A two-helix minibinder against a Desulfofervidus auxilii phasin

The starting design is an 80-residue minibinder that lays two helices against a largely helical surface of its target, a phasin family protein from Desulfofervidus auxilii. The structures are models, and every statement about binding comes from a calculation on the predicted interface, not from a measurement.

Target sequence: MKTVELWSRIKETFYKATEAIVEKTQKVAEKAKESTEKTKYKVEVKKLELNIAKKFAELGNKVYELHLKKGEENPLNQEEVKQILEEITNLDRELAQTQAVLEKKIEEEKKAMEQPAS

Starting design: DEAKKKKREAREIIRAIRQAQFFLFFVALALRRQGGGSSPRLRSLFRRLSRATRFLNSLLSSVRKEIRDREDRDRRRRRR

Co-folded model of the target and the binder:
């Protein structure tokens, strides 16, 4: 199996899936008549979730290559792998921050609906 | 035509997601070989890996639903 060629095909297909998910999220938000700001954060959450899954797949491809192709017994200690793990950590932190902002927007919208206009 | 092209693209997306699921499964095996949940670092990686796995499962389900919905629309168009 040509791992490099297969991974290249997977990356391209994953990018197409990302575009489809973003488009669908925006269509659902438009149908529900959500605010532009709330929709923006919902889209960003989906993009981050996709990027994290993509990075884990990249990690798996690299670990597979190191262990099975090159005989590395401790692939998780290799610098290339550590760099991917750091990227995942950074994306996970960004996702948590974005989710917190989205939750605040939802809660603010909920409180506005519960309070009468003055 | 465009319908045949979109169907081929959808099958390619499914294959790519399944390959990504295989890679995540392989990461889980590698983590278990290095001590599993024996350290806070490894436990944290397992939690992140579990979240990514659940997301891929959800993504695959969404793609399959989209394919079914398109096939249903195509069948109705062909009858008309």
């Amino acid at each position: 199996m040509k791992t490099v060629e297969l991974w290249s095909r997977i990356k391209e297909t994953f990018y197409k899936a990302t575009e489809a998910i973003v488009e669908k999220t925006q269509k659902v938000a438009e149908k529900a008549k959500e605010s532009t700001e709330k929709t923006k954060y919902k889209v960003e959450v989906k993009k981050l979730e996709l990027n994290i899954a993509k990075k884990f797949a990249e990690l798996g491809n690299k670990v597979y290559e190191l262990h099975l192709k090159k005989g590395e017994e401790n692939p998780l200690n290799q610098e290339e792998v550590k760099q991917i793990l750091e990227e995942i950590t950074n994306l996970d932190r960004e996702l948590a921050q974005t989710q917190a902002v989205l939750e605040k927007k939802i809660e603010e919208e909920k409180k506005a609906m519960e309070q009468p206009a003055s | 035509d465009e319908a045949k092209k979109k169907k081929r693209e959808a099958r390619e997306i499914i294959r790519a997601i399944r390959q990504a699921q295989f890679f995540l499964f392989f990461v889980a095996l590698a983590l278990r070989r290095q001590g599993g949940g024996s350290s806070p670092r490894l436990r944290s990686l397992f939690r992140r890996l579990s979240r990514a796995t659940r997301f891929l499962n959800s993504l695959l389900s969404s793609v399959r639903k989209e394919i079914r919905d398109r096939e249903d629309r195509d069948r109705r168009r062909r009858r008309r």

The binder's first helix runs from Ala16 and Ala20, against target Ile10, Thr13 and Phe14, through Phe23, Leu24, Phe26 and Val27, against the target's Phe56 to Tyr64 stretch, to Leu31 on target Leu76. The second helix brings Arg48, Leu49 and Ala52 onto target Phe56, and Phe55 onto target Glu49 and Leu50. Each variant is made from, and compared with, the best design so far, called the reference.

With R33E, predicted affinity decreases. Arg33, in the binder's first helix, hydrogen-bonds to target His67, whereas the shorter, oppositely charged glutamate finds no steady partner. Either the lost reach or the reversed charge could be responsible.

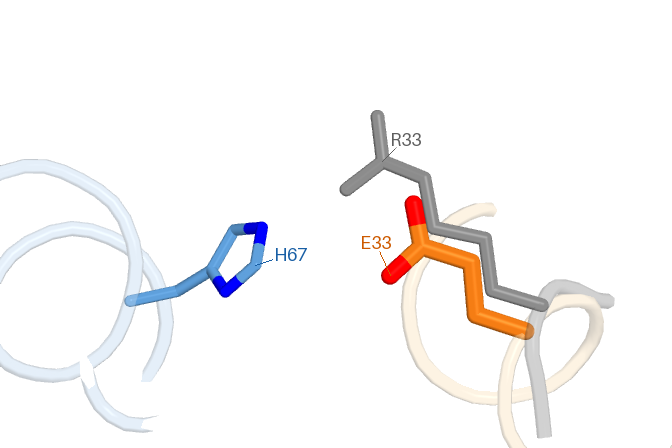
R33E beside target His67, with the old side chain in gray, the new one in orange and target residues in blue. The close-ups each come from a single predicted structure, whose polar contacts are dashed; a bond that most other predictions lack is treated as absent in the text.

V27W+A52F+F55E is predicted to bind far worse, and the model cannot place it with confidence. In the reference, Val27 rests on target Leu59 and Ala52 on target Ala53 and Phe56. Large rings may crowd both sites, while glutamate at 55 would bring a like charge toward target Glu49. The three effects cannot be separated.

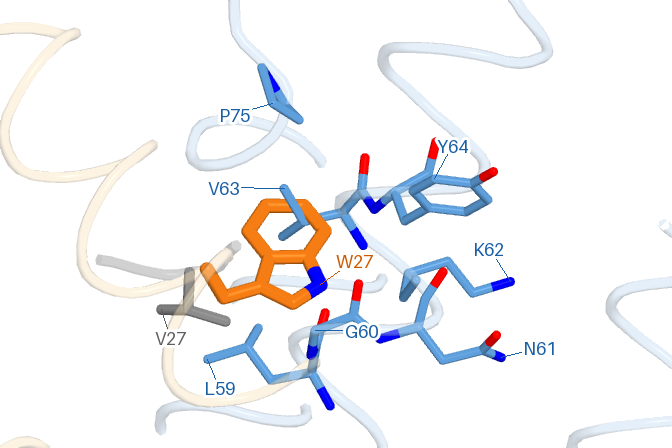
V27W near target Leu59, Gly60 and Val63, with the variant laid onto the earlier design's pose.

A20S+L56P+L59E lowers predicted affinity. The binder adopts a different pose, with Ser20 on target Ile10 where Ala20 met Phe14. Binder Leu56 had packed against target Phe14 and Ala53, and binder Leu59 against target Ile21; neither replacement keeps a steady contact. Proline disrupts helices and glutamate suits a nonpolar patch poorly, so this end of the second helix plausibly loses its hold.

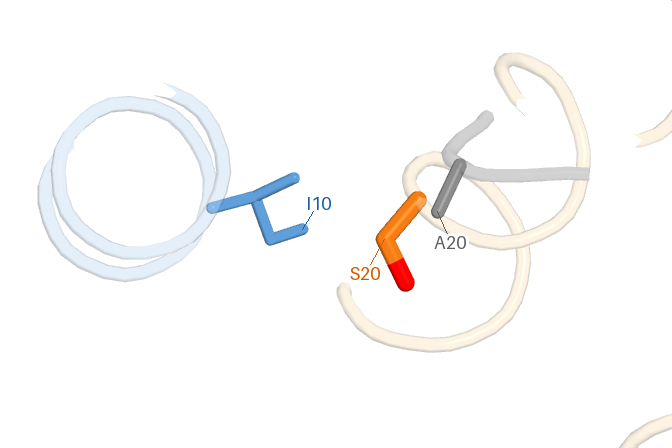
A20S and target Ile10, with the old binder laid onto the new pose.

For F23N+A30G, predicted affinity decreases sharply, and no reliable pose emerges. The binder gives up a ring that spans target Trp7, Ala57, Gly60 and Asn61. Its Ala30 only grazes target Val63 and Leu76, but glycine there could loosen the first helix. The pair does not tell us which substitution matters.

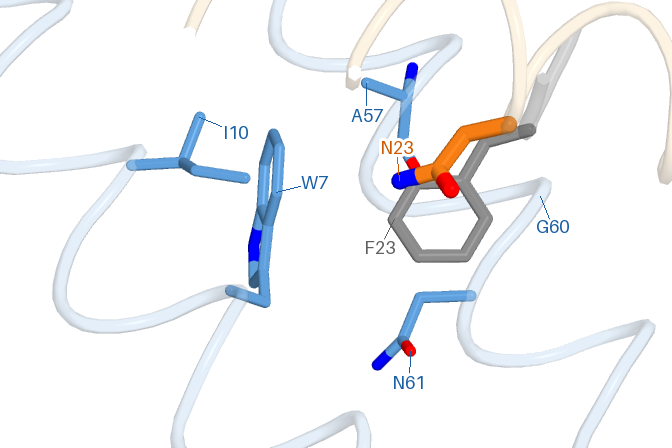
F23N among target Trp7, Ile10, Ala57, Gly60 and Asn61.

A20Q on its own is predicted to bind worse, again with an uncertain placement. Binder Ala20 presses its methyl group against target Phe14. The likely reading is that the helices approach too closely here for a long polar side chain.

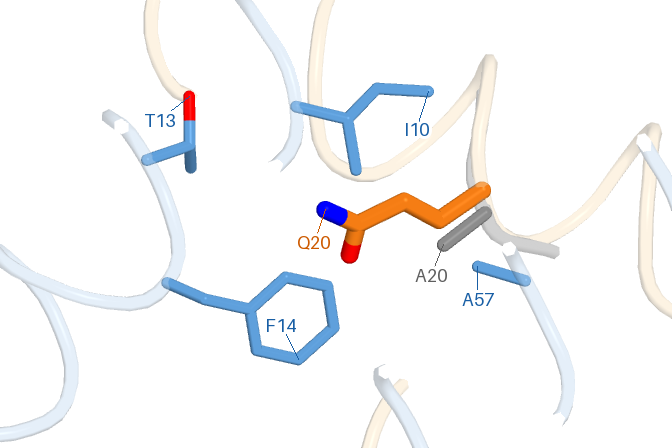
A20Q with target Ile10, Thr13, Phe14 and Ala57.

Q19Y+V27Y also decreases predicted affinity. Both positions are in the first helix, where Gln19 lies along target Leu6 and Ile10 and Val27 meets target Leu59. Two aromatic rings may be more than this face can accommodate, though the pose is too doubtful to show their contacts.

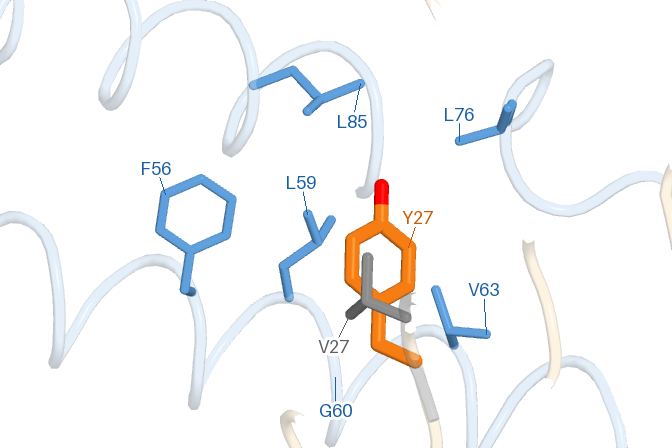
V27Y near target Phe56, Leu59, Gly60 and Val63.

The variant I13E+F23S is predicted to bind worse. Binder position 13 only brushes the target, before and after. Ser23 keeps a contact with target Gly60 and hydrogen-bonds to Asn61, but no longer reaches Trp7 or Ala57. Binder Leu24 also leaves target Ala57, and Arg33 loses target His67. The new polar contacts, including one from binder Gln34 to target Asn74, apparently do not compensate.

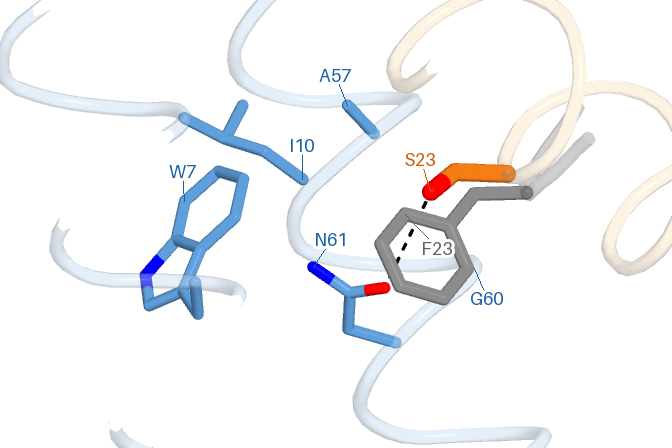
F23S with target Trp7, Ala57, Gly60 and Asn61.

A16K+A20S brings a large decrease in predicted affinity, with no dependable pose. These binder alanines sit a turn apart, against target Ile10, Thr13 and Phe14. A long charged lysine and a polar serine probably both sit awkwardly in such close, mostly nonpolar packing.

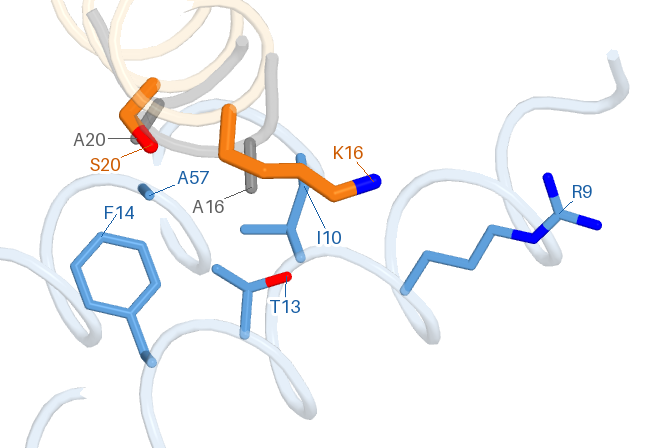
A16K and A20S facing target Arg9, Ile10, Thr13 and Phe14.

I17A+A52E is likewise predicted to bind much worse, and its position on the target is unresolved. Binder Ile17 makes only a glancing contact with target Phe14, whereas Ala52 fits against target Ala53 and Phe56. I suspect the cost of burying a carboxylate at 52, although trimming Ile17 could contribute.

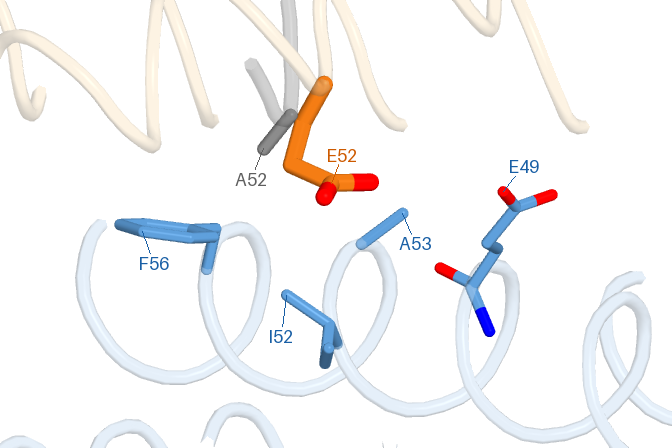
A52E with target Glu49, Ile52, Ala53 and Phe56.

With A3L+F26Y+L45I, predicted affinity increases. Binder Tyr26 preserves the ring's packing on target Val63 and Tyr64 and adds a hydrogen bond to His67. Ile45 meets target Leu85 as the leucine did, and position 3 has no steady target contact either way. The tyrosine hydroxyl is an attractive explanation, but it is not tested alone. All three substitutions carry forward in the new reference.

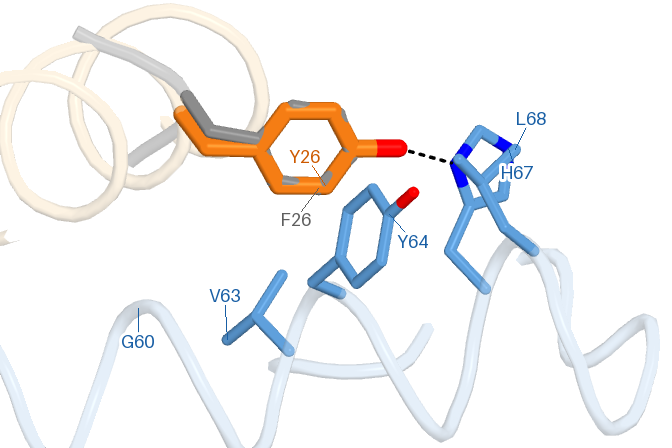
F26Y beside target Val63, Tyr64 and His67.

Y26S+F55M is predicted to bind worse than this reference. Binder Ser26 retains a hydroxyl, but hardly touches target Val63 and Tyr64 and makes no bond to His67. Met55 keeps target Glu49 and exchanges Leu50 for Ile52. The missing ring at 26 is the more obvious loss, though the methionine may share the blame.

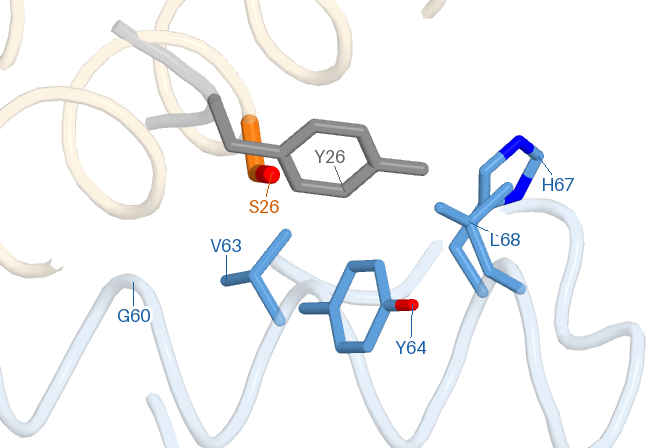
Y26S with target Gly60, Val63, Tyr64 and His67.

L31E alone decreases predicted affinity steeply. Binder Leu31 packs against target Leu76, and the glutamate makes only marginal contact. Binder Phe22 and Leu24 also lose their contacts with target Tyr64 and Ala57. Even though binder Gln34 gains a hydrogen bond to the target backbone at Leu76, this end of the first helix seems to need its hydrophobic pairing.

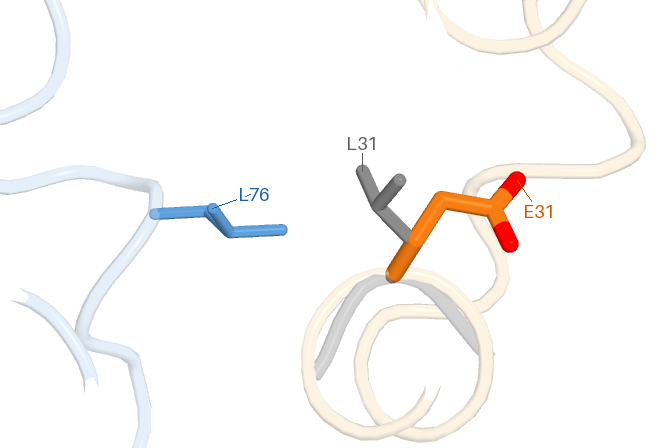
L31E next to target Leu76.

R48Y is predicted to bind far worse. In the reference, binder Arg48 lies across target Phe56, hydrogen-bonds to Thr89 and forms a salt bridge with Asp92. Tyrosine packs against all three and reaches Ile88, but makes neither polar interaction. Binder Leu24 and Ala52 lose target Ala57 and Ala53, which suggests that the rigid ring disturbs the close fit nearby.

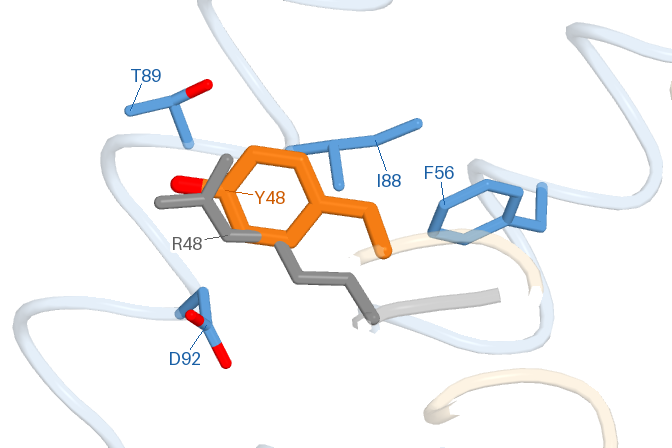
R48Y among target Phe56, Ile88, Thr89 and Asp92.

For F55L+L56T, the predicted loss of affinity is large, and the model settles on no convincing pose. These second-helix neighbours cover target Glu49, Leu50 and Ala53 in the reference. Both side chains shrink, and threonine adds polarity and favors a helix less than leucine does, so packing or helix stability may suffer.

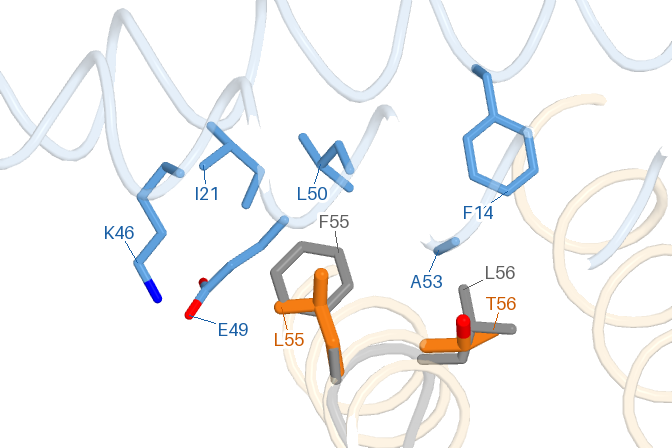
F55L and L56T near target Phe14, Glu49, Leu50 and Ala53.

V27A+L49F+F55W is predicted to bind much worse too. Binder Ala27 loses target Leu59, which binder Phe49 now touches along with Phe56. Trp55 hydrogen-bonds to target Glu49 and reaches Ile52 and Leu95. Meanwhile, binder Gln19 leaves target Leu6, and Phe23 and Leu24 both leave target Ala57. Extra bulk on the second helix apparently cannot make up for a more poorly seated first helix.

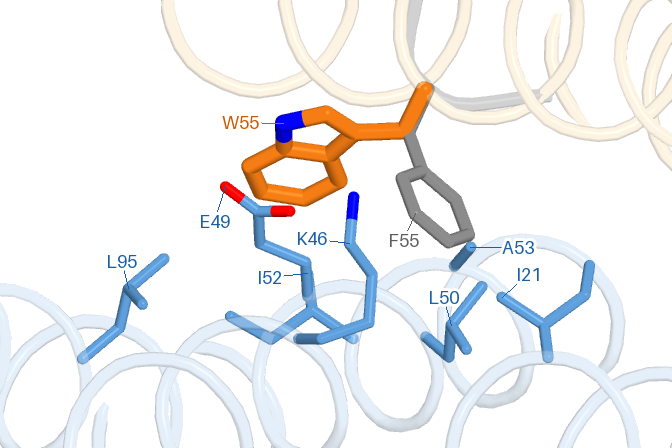
F55W with target Glu49, Leu50, Ile52 and Leu95.

R48I gives a large increase in predicted affinity. Binder Ile48 gives up the hydrogen bond to target Thr89 and the salt bridge to Asp92, and packs against Phe56, Ile88 and Asp92. Binder Ile45 now also reaches target Phe56, and Leu56 meets target Phe14. A compact hydrophobic side chain seems to fit here better than either arginine or tyrosine. Binder Arg33 loses its bond to target His67, so that bond is not indispensable. This variant becomes the reference.

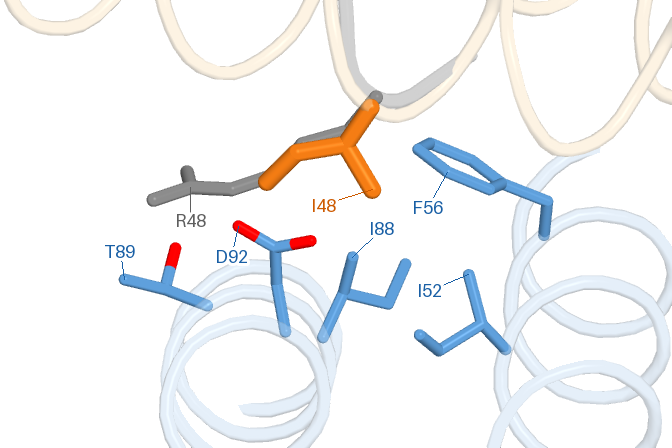
R48I among target Phe56, Ile88, Thr89 and Asp92.

With I48L, predicted affinity decreases markedly. Leucine still touches target Phe56 and Asp92 but misses Ile88. Binder Val27 loses a contact with target Phe56, and binder Arg15 comes close to the like-charged target Arg9. Since the two side chains are isomers, shape is the likely issue, with isoleucine's branch near the backbone filling the site better. Reaching Ile88 cannot be the whole story, as tyrosine does that too.

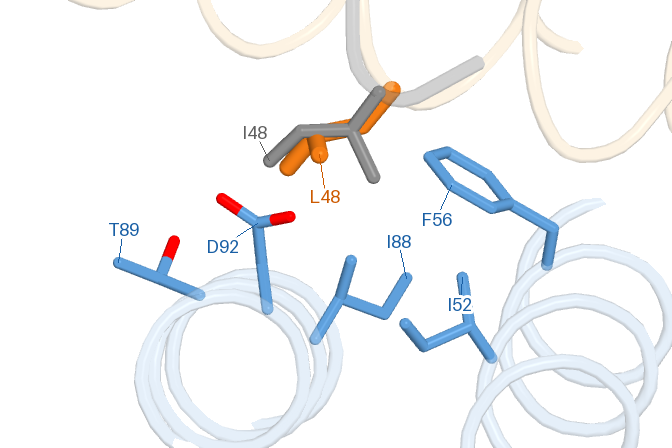
I48L with target Ile52, Phe56, Ile88 and Asp92.

F23N+F55V is predicted to bind better. Binder Asn23 trades the ring's contacts with target Gly60, Asn61 and Tyr64 for a hydrogen bond to the backbone of Ala57, on which it still packs. Val55 keeps target Glu49 and drops Leu50. Binder Arg33 regains target His67, and Arg51 picks up target Leu95. The smaller side chains may let the helices settle differently, but neither can be credited alone. F23N also appears in the pair with A30G, so its effect may depend on the surrounding sequence, or the glycine may account for that earlier loss. Both substitutions are kept.

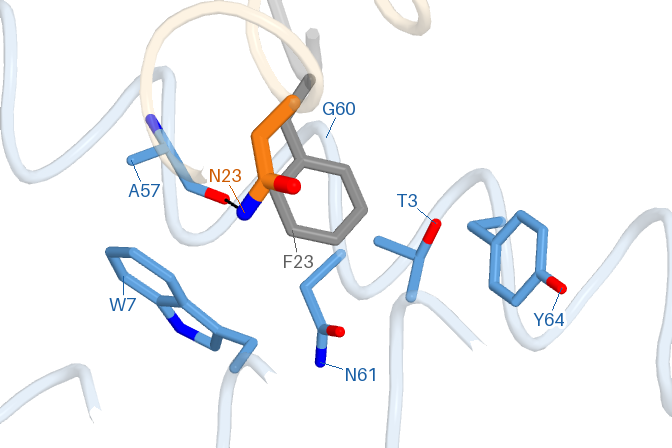
F23N near target Trp7, Ala57, Gly60, Asn61 and Tyr64.

The best design overall is therefore A3L+F23N+F26Y+L45I+R48I+F55V. It has a confidently modelled interface and is predicted to bind far better than the starting design.

Final design: DELKKKKREAREIIRAIRQAQFNLFYVALALRRQGGGSSPRLRSIFRILSRATRVLNSLLSSVRKEIRDREDRDRRRRRR

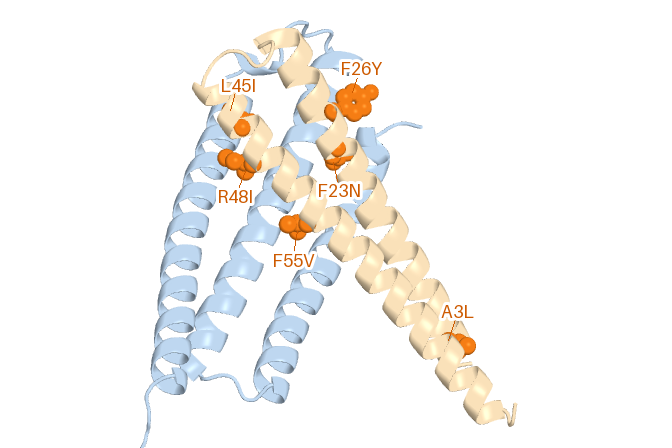
The whole final complex, with the target in pale blue, the binder in pale orange and the side chains that differ from the start as orange spheres.

On this target, the predictions favor a close-fitting, mostly hydrophobic face centered on target Phe56, which binder Leu24, Val27, Ile45, Ile48, Leu49 and Ala52 surround. The clearest preferences, from single substitutions, are isoleucine at 48 over arginine, tyrosine or leucine, leucine over glutamate at 31 against target Leu76, and alanine over glutamine at 20 against target Phe14. Combined substitutions suggest, less firmly, keeping alanine at 16 and 52, valine at 27, tyrosine at 26 against target Tyr64, and leucines at 56 and 59 over target Phe14, Ala53 and Ile21.

The favored design places polar side chains where they have partners: Asn23 at the target's Ala57 backbone, Arg33 at His67, Gln34 around Asn74 to Asn77, and Arg51 at Asp92. Positions 23 and 55 need not be aromatic, at least when asparagine and valine come together. The predictions argue against glutamate on the contact face, large side chains where the helices pack closely, and probably proline or glycine within the binding helices.